# Editing a nanobody against cellulose synthase operon protein C

The target was cellulose synthase operon protein C from Gammaproteobacteria, possibly a single domain of it: MSARQDDSEAVGALGQAYSQRGDRARAVAQFEKALAMAPHSSSRDKWESLLKVNRYWLLIQQGDAALKANNLAQAERFYQQARAVDNTDSYAVLGLGGCGDGAQR

The starting binder was a nanobody (VHH): QVQLQESGGGVVGPGGSLRLACAFSGRTDSLYSVAWFRQTPGEERDFVAAILLLVDIPSYGDFVEGRFTITRDNAKNTVNLQMNFLKPEDTADYYCAAISYSSSGGSYDYWGQGTQVTVSS

Here is the predicted structure of the unmutated complex.
Amino acid sequence: MSARQDDSEAVGALGQAYSQRGDRARAVAQFEKALAMAPHSSSRDKWESLLKVNRYWLLIQQGDAALKANNLAQAERFYQQARAVDNTDSYAVLGLGGCGDGAQR
Amino acid sequence: QVQLQESGGGVVGPGGSLRLACAFSGRTDSLYSVAWFRQTPGEERDFVAAILLLVDIPSYGDFVEGRFTITRDNAKNTVNLQMNFLKPEDTADYYCAAISYSSSGGSYDYWGQGTQVTVSS
């Protein structure tokens, strides 16, 4: 096993720890780094799955914060970006519905 | 479609500094992350640094050892790599790459053409 592979497992483990603590942004950064360091790792599928989940919820959190601040245009952009990450979850769609109410003309 | 263009490469002595820029154009609102890789002839590409565009959180390859800083310039749609305390082993072609929101994982969808950095006495 190459030194790059060993280092990547430590990075992935750190990503999991950030995810468990609710630090979505740092989790995303660590999983992206692990995949960049070791694109053929046996852990690739696990890291890609965790990356997708944390990317999605990071964008949802940003959308929710923008919505709470009444920044409907920004909230809409974040929810649309979340749908690009995972278009099967209803949370982003419900958020866009809330933004559309304020943007209706 | 997104286009990436690197600039700022050149020749510098050991201990010197260079600042690389990655300009991105096209559907840039689709980008989630931008990264730098480097490659020497006959070697695999090495991860140098990345930045999450949403929150400006950087990450670095271990060999960077605090010498490089990646930053985003929103006004210019650029990501910069400040490289300080350069060593001969930093000599490589440096590539900018990007991940879109629709990417299926950790694969970089877009790549620039590269810029050469040479560190020699």
């Amino acid at each position: 096993m190459s030194a790059r592979q060993d280092d990547s497992e430590a990075v992935g483990a750190l990503g999991q720890a950030y995810s468990q603590r609710g630090d979505r942004a740092r989790a995303v950064a660590q999983f992206e780094k692990a995949l960049a360091m070791a694109p053929h790792s046996s852990s690739r599928d696990k890291w890609e799955s965790l990356l997708k989940v944390n990317r999605y919820w990071l964008l949802i959190q940003q959308g929710d914060a923008a919505l709470k601040a009444n920044n409907l245009a920004q909230a809409e952009r974040f929810y649309q970006q979340a749908r690009a990450v995972d278009n099967t979850d209803s949370y982003a769609v419900l958020g866009l519905g809330g933004c559309g109410d304020g943007a209706q003309r | 479609q997104v286009q990436l263009q690197e600039s700022g490469g050149g020749v510098v002595g050991p201990g010197g500094s260079l600042r690389l820029a990655c300009a991105f154009s096209g559907r840039t609102d689709s980008l989630y992350s931008v990264a730098w890789f480097r490659q020497t002839p006959g070697e695999e590409r090495d991860f140098v640094a990345a930045i999450l565009l949403l929150v400006d959180i950087p990450s670095y390859g271990d060999f960077v050892e605090g010498r490089f800083t990646i930053t985003r310039d929103n006004a210019k749609n650029t990501v910069n790599l400040q490289m300080n305390f350069l060593k001969p082993e930093d000599t490589a072609d440096y590539y900018c790459a990007a991940i879109s929101y629709s990417s299926s994982g950790g694969s970089y969808d877009y790549w620039g053409q590269g810029t050469q950095v040479t560190v020699s006495s």

The site lay almost entirely on helices. On one side, target A25, V28, A29, E32, K33, A36 and M37 met the nanobody's framework and its binding loops CDR1 and CDR2. On the other, target R55, L58, L59, Q62, F78 and Q81 met residues from those loops and CDR3. Binder D46 and D62 formed salt bridges with target R4 and K33, respectively.

All structures and binding effects described here were computed rather than measured. Residues are numbered sequentially along each chain, not by an antibody scheme. Edits always refer to the binder, and each variant was compared with the parent sequence, the best design up to that point.

## 1. L52F and Y101F

Binder L52, in CDR2, packed against target V28 and A29. Binder Y101, in CDR3, lay against target L59 and Q81 and hydrogen-bonded to the latter. Replacing both with phenylalanine was predicted to impair binding, so the parent sequence stayed.

F52 reached target A25, V28 and L58. F101 kept its packing but, lacking a hydroxyl, lost the hydrogen bond, and binder Y32 came away from target L59. Extra bulk at 52 may have disturbed the fit, though the two edits could not be separated.

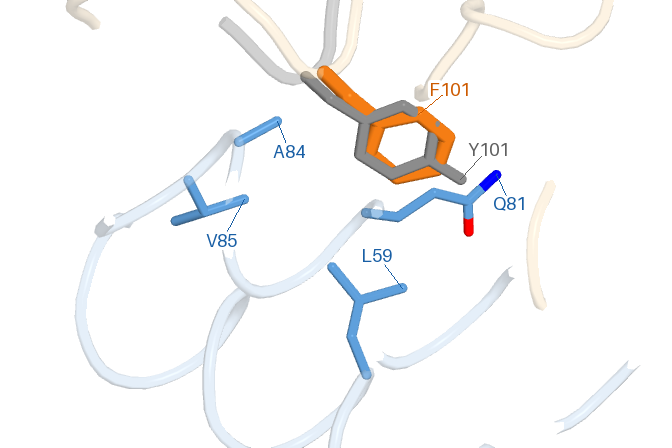
Y101F near target L59, Q81, A84 and V85, with the old side chain gray, the new one orange and target residues blue. Throughout, dashed lines are the polar contacts of just the one model drawn; the discussion ignores those that don't recur across predictions.

## 2. Y32N

The ring of binder Y32, in CDR1, rested on target R55 and L59. Asparagine here was predicted to improve binding, and the variant became the parent sequence.

N32 gave up that packing and hydrogen-bonded to target E32, while binder L54 lost contact with target L59. A smaller side chain probably fitted this spot more easily than tyrosine, whatever the hydrogen bond added.

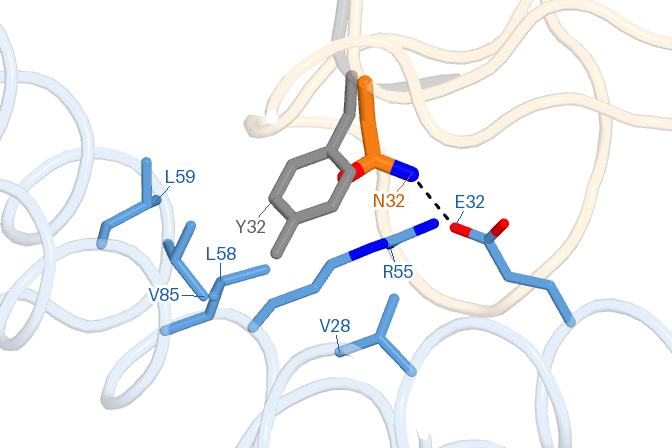
Y32N among target V28, E32, R55, L58 and L59.

## 3. L54I and Y101A

Binder L54, in CDR2, sat against target L58, Q62 and F78, and binder Y101 against target L59 and Q81. Together, the edits were predicted to improve binding, and both were carried forward.

I54 kept leucine's partners, A101 made no lasting contact, and binder I99 gained packing on target E32. Removing the ring may have let CDR3 settle, or isoleucine may have suited the largely nonpolar patch better. Either way, the tyrosine appeared dispensable.

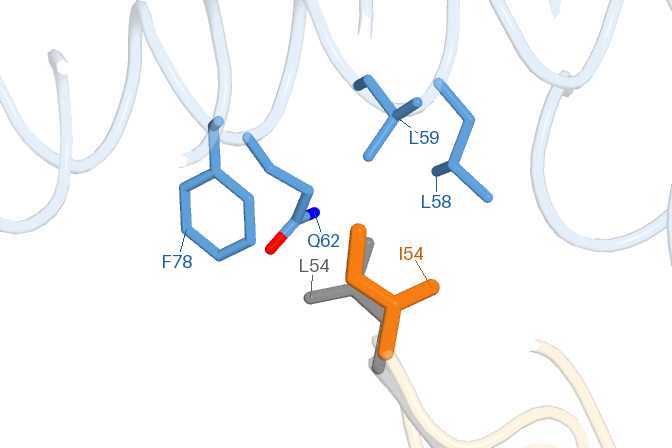
L54I beside target L58, L59, Q62 and F78.

## 4. L52Q and I99L

In the parent sequence, binder L52 touched target A25 and V28, and binder I99, in CDR3, touched target E32. This variant was predicted to impair binding and was dropped.

Q52 lay on target V28 and A29, and L99 still met target E32. Binder V55 and I57 picked up target Q62 and R26, respectively, but binder I54 lost target F78. Burying a polar amide against nonpolar side chains plausibly carried a cost, although I99L may have contributed.

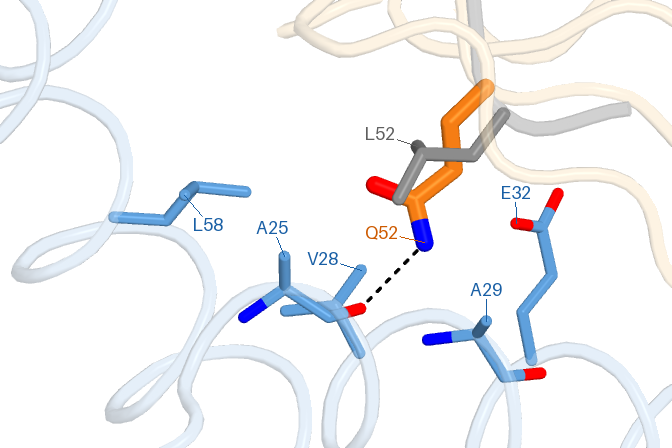
L52Q facing target A25, V28, A29, E32 and L58.

## 5. G105A

Binder G105, in CDR3, only grazed target E48, L51 and R55. Adding a methyl group left predicted binding about the same, and glycine was retained.

A105 packed on target E48 and L51. There seemed to be room for a side chain, but filling it brought no clear benefit.

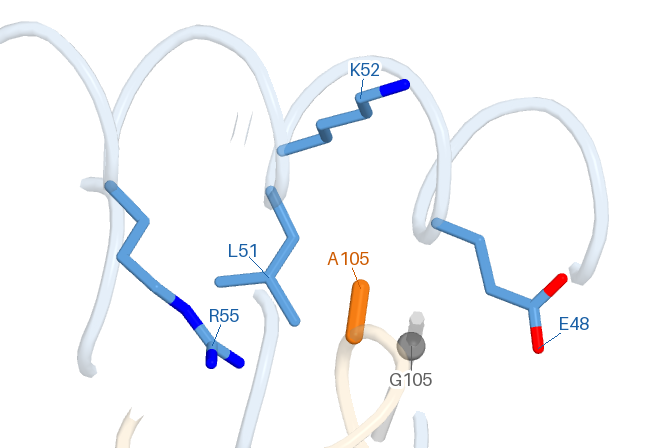
G105A near target E48, L51, K52 and R55.

## 6. I57P

Binder I57, in CDR2, leaned on target A25. Proline was predicted to impair binding severely and was not kept.

P57 touched target A25 and R26. Binder V55 gained target L58 and Q62, binder I54 lost target Q62, and the backbone of binder G106 hydrogen-bonded to target E48. These contacts did not explain so large a drop. Proline restricts the backbone and lacks an amide hydrogen, so it may have strained CDR2.

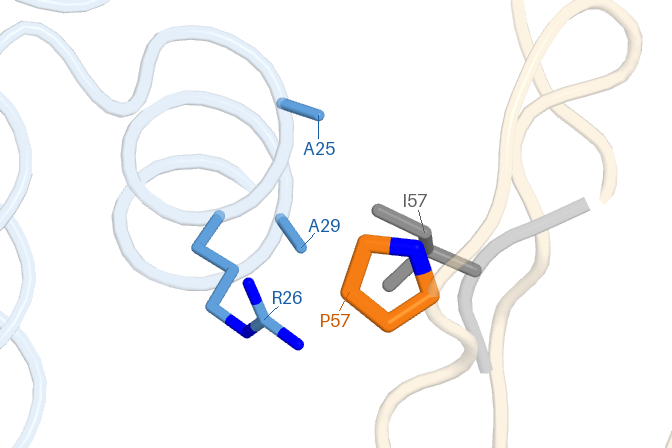
I57P next to target A25, R26 and A29.

## 7. S33R and I54F

Binder S33, in CDR1, hydrogen-bonded to target E32, while binder I54 packed on target L58, Q62 and F78. Enlarging both was predicted to impair binding sharply, and the parent sequence stood.

No reliable bound arrangement emerged, so there were no new contacts to read. Arginine can pair with glutamate, but may have been too long for a space that held serine. The rigid ring at 54 could also have been responsible.

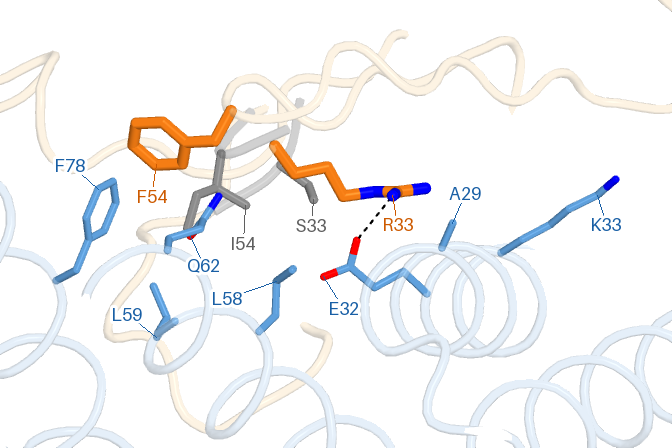
I54F and S33R with target E32, K33, L58, Q62 and F78.

## 8. I54M

This edit put a flexible, unbranched side chain where binder I54 met target L58, Q62 and F78. Predicted binding was essentially unchanged, so isoleucine stayed.

M54 kept those partners and added target L59. The patch apparently accepted more than one nonpolar shape of roughly this size.

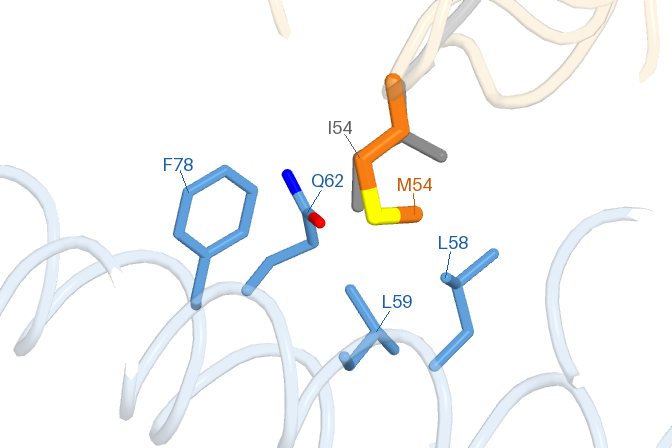
I54M against target L58, L59, Q62 and F78.

## 9. I57E and G105R

Two charges were introduced, one where binder I57 touched target A25 and one where binder G105 skimmed target E48, L51 and R55. The pair was predicted neither to improve nor to impair binding appreciably, and was set aside.

E57 packed on target A25 and R26 and formed a salt bridge with R26. R105 formed one with target E48 but also approached the positively charged target R44, and binder F47 lost target M37. Repulsion and the cost of stripping water from charges may have offset the gains, or one edit may have cancelled the other.

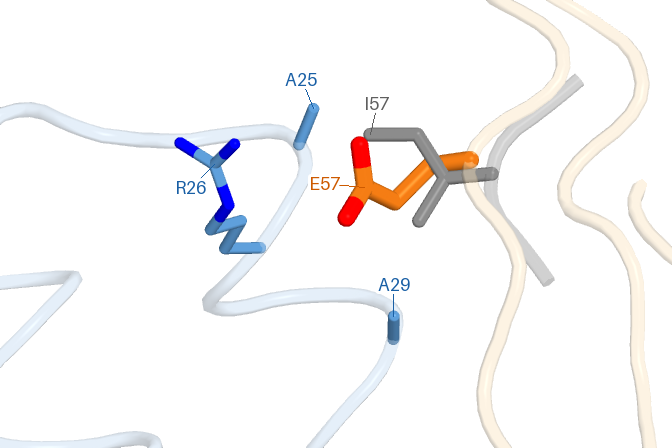
I57E alongside target A25, R26 and A29.

## 10. D29S and Y108D

Binder D29, in CDR1, lightly touched target Q81, and binder Y108, in CDR3, just reached target A36. The prediction for this variant was a large impairment of binding, and it was discarded.

The complex could not be modelled with confidence, which such faint contacts did not explain. Y108 may have supported the shape of CDR3, but D29S was not excluded as a cause.

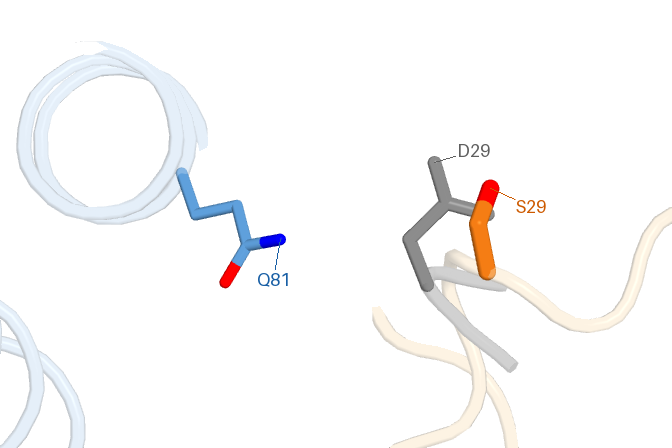
D29S near target Q81, with the variant laid onto the earlier design's pose.

## 11. G106D and Y108V

Binder G106, in CDR3, brushed target L35, E48 and L51, and binder Y108 brushed target A36. These edits were predicted to impair binding greatly, and neither was adopted.

Again the placement of the nanobody was uncertain. Aspartate would have brought a negative charge near target E48, while valine removed an aromatic ring that may have braced the loop. Either could have sufficed.

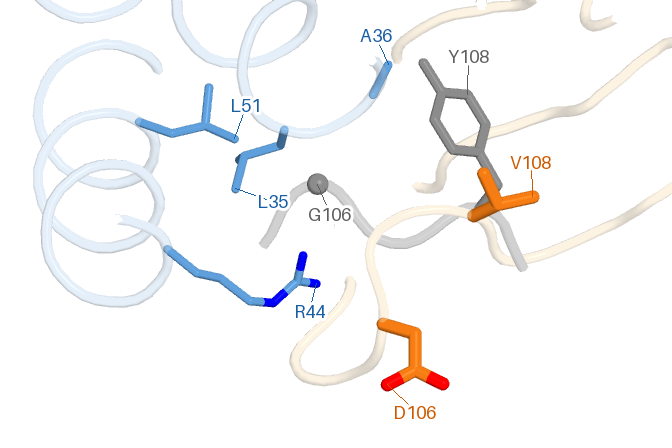
G106D and Y108V near target L35, A36, R44 and L51, superimposed on the earlier design's pose.

## 12. D29W

Tryptophan replaced binder D29, which had only marginal contact with target Q81. It made little difference to predicted binding, and the parent sequence was kept.

W29 packed on target R77 and its backbone hydrogen-bonded to target Q81, while binder I54 lost target F78. The position seemed open enough for a large ring, though any gain may have been offset by that loss.

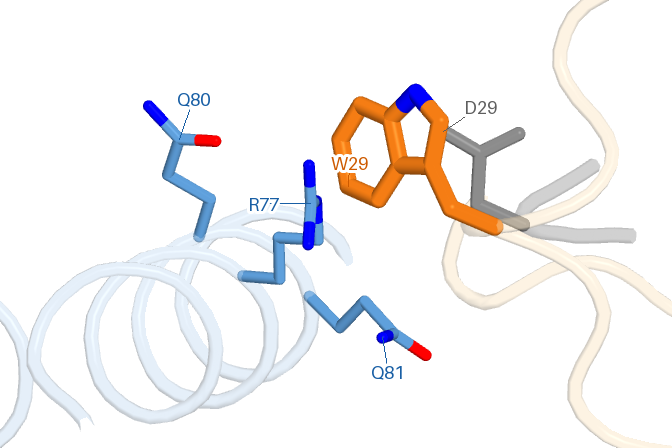
D29W beside target R77, Q80 and Q81.

## 13. S59V

Binder S59, in CDR2, sat at the edge of contact with target A29 and K33. Valine alone was predicted to impair binding severely, so serine remained.

No dependable model of the complex was obtained. Valine is branched and has no hydroxyl, so it may have crowded the target helix or removed a polar interaction within the nanobody. Light contact evidently did not mean a position was free to change.

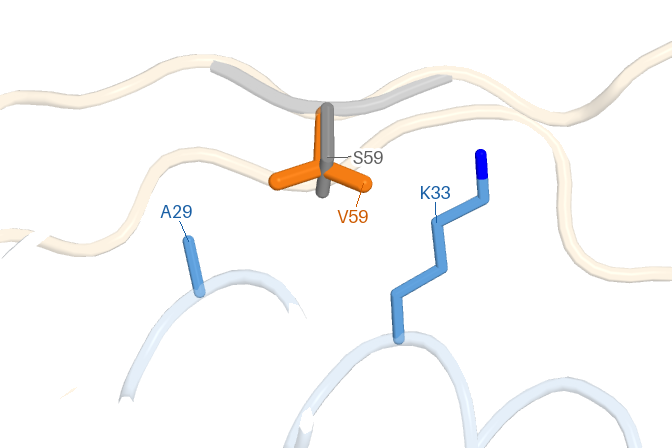
S59V by target A29 and K33, overlaid on the earlier design's pose.

## 14. S104R and Y108E

In CDR3, binder S104 made glancing contact with target K52, as binder Y108 did with target A36. A steep loss of binding was predicted, and the variant was rejected.

Its binding mode was unresolved. Arginine near target K52 could have been repelled. This variant also shared the loss of Y108 with variants 10 and 11, which cast suspicion on that change without isolating it.

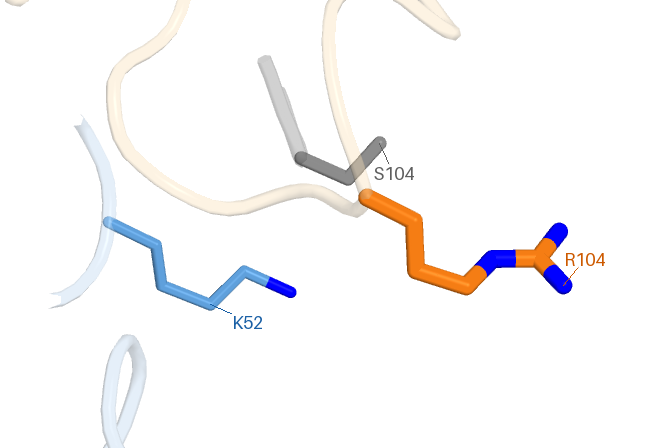
S104R near target K52, with the variant placed on the earlier design's pose.

## 15. L52F and G106D

Binder L52 packed on target A25 and V28, and binder G106 lay just within reach of target L35, E48 and L51. The combination was predicted to impair binding heavily and went no further.

No trustworthy complex resulted. Each edit had already appeared in a variant predicted to bind less well, so crowding at 52, the charge at 106, or both could have been at work.

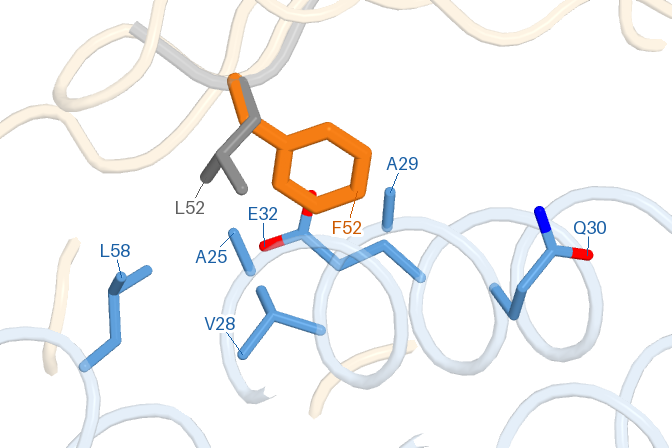
L52F among target A25, V28, A29, E32 and L58, shown on the earlier design's pose.

## 16. L52A and G105N

Here binder L52, which rested on target A25 and V28, was shortened, and binder G105, loosely adjoining target E48, L51 and R55, gained an amide. Binding was predicted to be much impaired, leaving the parent sequence in place.

The nanobody could not be positioned reliably. Since variants with alanine or arginine at 105 had held steady, lost nonpolar packing at 52 was the likelier cause, although asparagine was never tested alone.

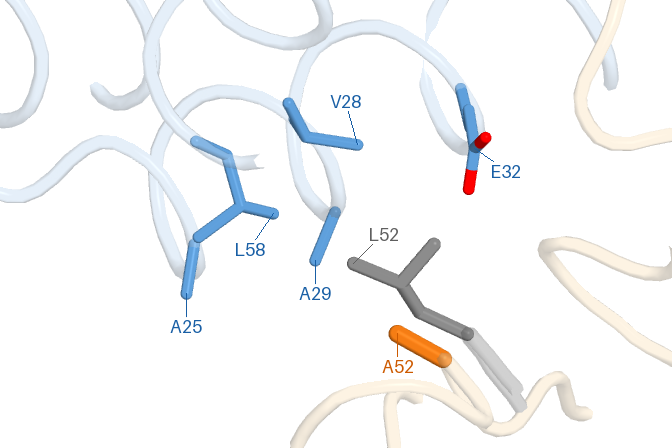
L52A opposite target A25, V28, A29, E32 and L58.

## 17. G106D

This time the only edit was at binder G106, with its slight contacts to target L35, E48 and L51. Aspartate was predicted to impair binding drastically and was not retained.

The model again lacked a convincing bound arrangement. This edit was therefore enough to account for variants 11 and 15, whose other edits could not be judged. Repulsion from target E48, crowding against the target leucines, or loss of a backbone shape that favors glycine were all plausible reasons.

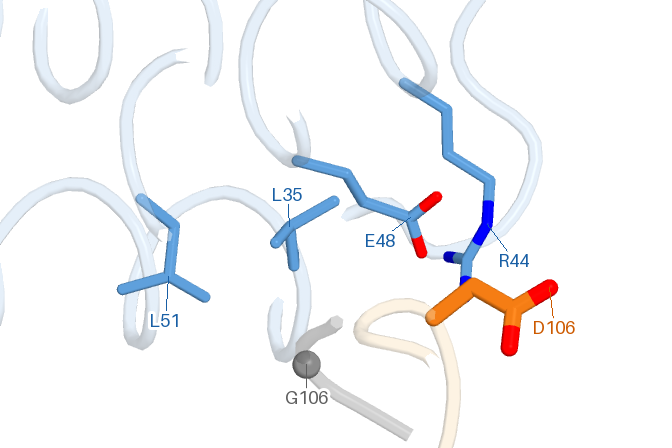
G106D near target L35, R44, E48 and L51, mapped onto the earlier design's pose.

## 18. N32A

In the current parent sequence, binder N32 packed on target R55. Trimming it to alanine was predicted to improve binding, and the edit was kept.

A32 had no persistent target contact, but binder S104 gained packing on target V85 and the backbone of binder G106 hydrogen-bonded to target E48. As with Y32N, less bulk probably allowed a better overall fit, and the asparagine's amide appeared unnecessary.

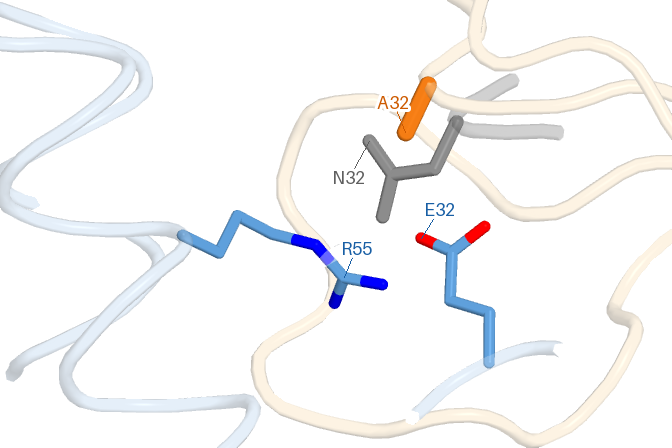
N32A near target E32 and R55.

## The resulting design

Variant 18 was the best overall: QVQLQESGGGVVGPGGSLRLACAFSGRTDSLASVAWFRQTPGEERDFVAAILLIVDIPSYGDFVEGRFTITRDNAKNTVNLQMNFLKPEDTADYYCAAISASSSGGSYDYWGQGTQVTVSS

It carried Y32A, L54I and Y101A, had a confidently modelled interface, and was predicted to bind far better than the starting nanobody.

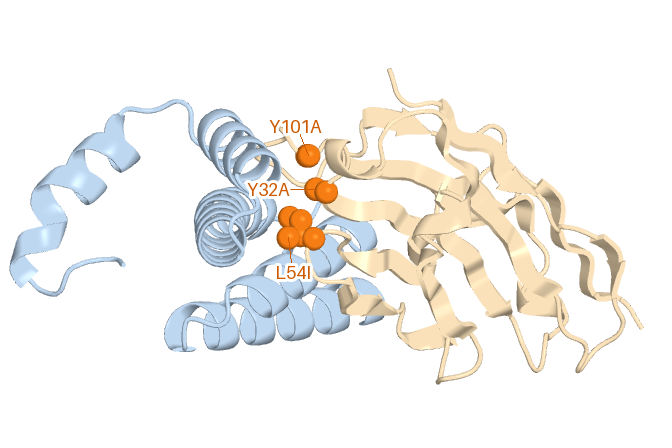
The whole final complex, with the target pale blue, the binder pale orange and side chains that differ from the start as orange spheres.

## What this target wants from a binder

The predictions favored medium-sized nonpolar side chains in CDR2: leucine at binder 52 against target A25 and V28, and isoleucine or methionine at binder 54 against target L58, L59 and Q62. Binder V55 and I57 added packing on target A25.

The framework contacts stayed unedited. Binder F37 and F47 covered target A36, with F47 also on target K33 and M37. Binder D46 paired with target R4, while binder D62 and the backbone of Y60 held target K33.

Elsewhere, small residues were favored: alanine at binder 32 and, within a paired edit, at 101, along with the original serine at 59 and glycine at 106. Binder S33 hydrogen-bonded to target E32. CDR3 worked largely through its backbone, with binder S103 and G105 bonding to target R55 and binder G106 to target E48.

The predictions argued most clearly against proline at binder 57, valine at 59 and aspartate at 106. Replacing binder L52 or Y108, or putting arginine at 33 or 104, also fared poorly, though only in combinations. Extra contacts at binder 29, 57 and 105 brought no predicted gain, suggesting that a close, uncrowded fit mattered more than added side chains.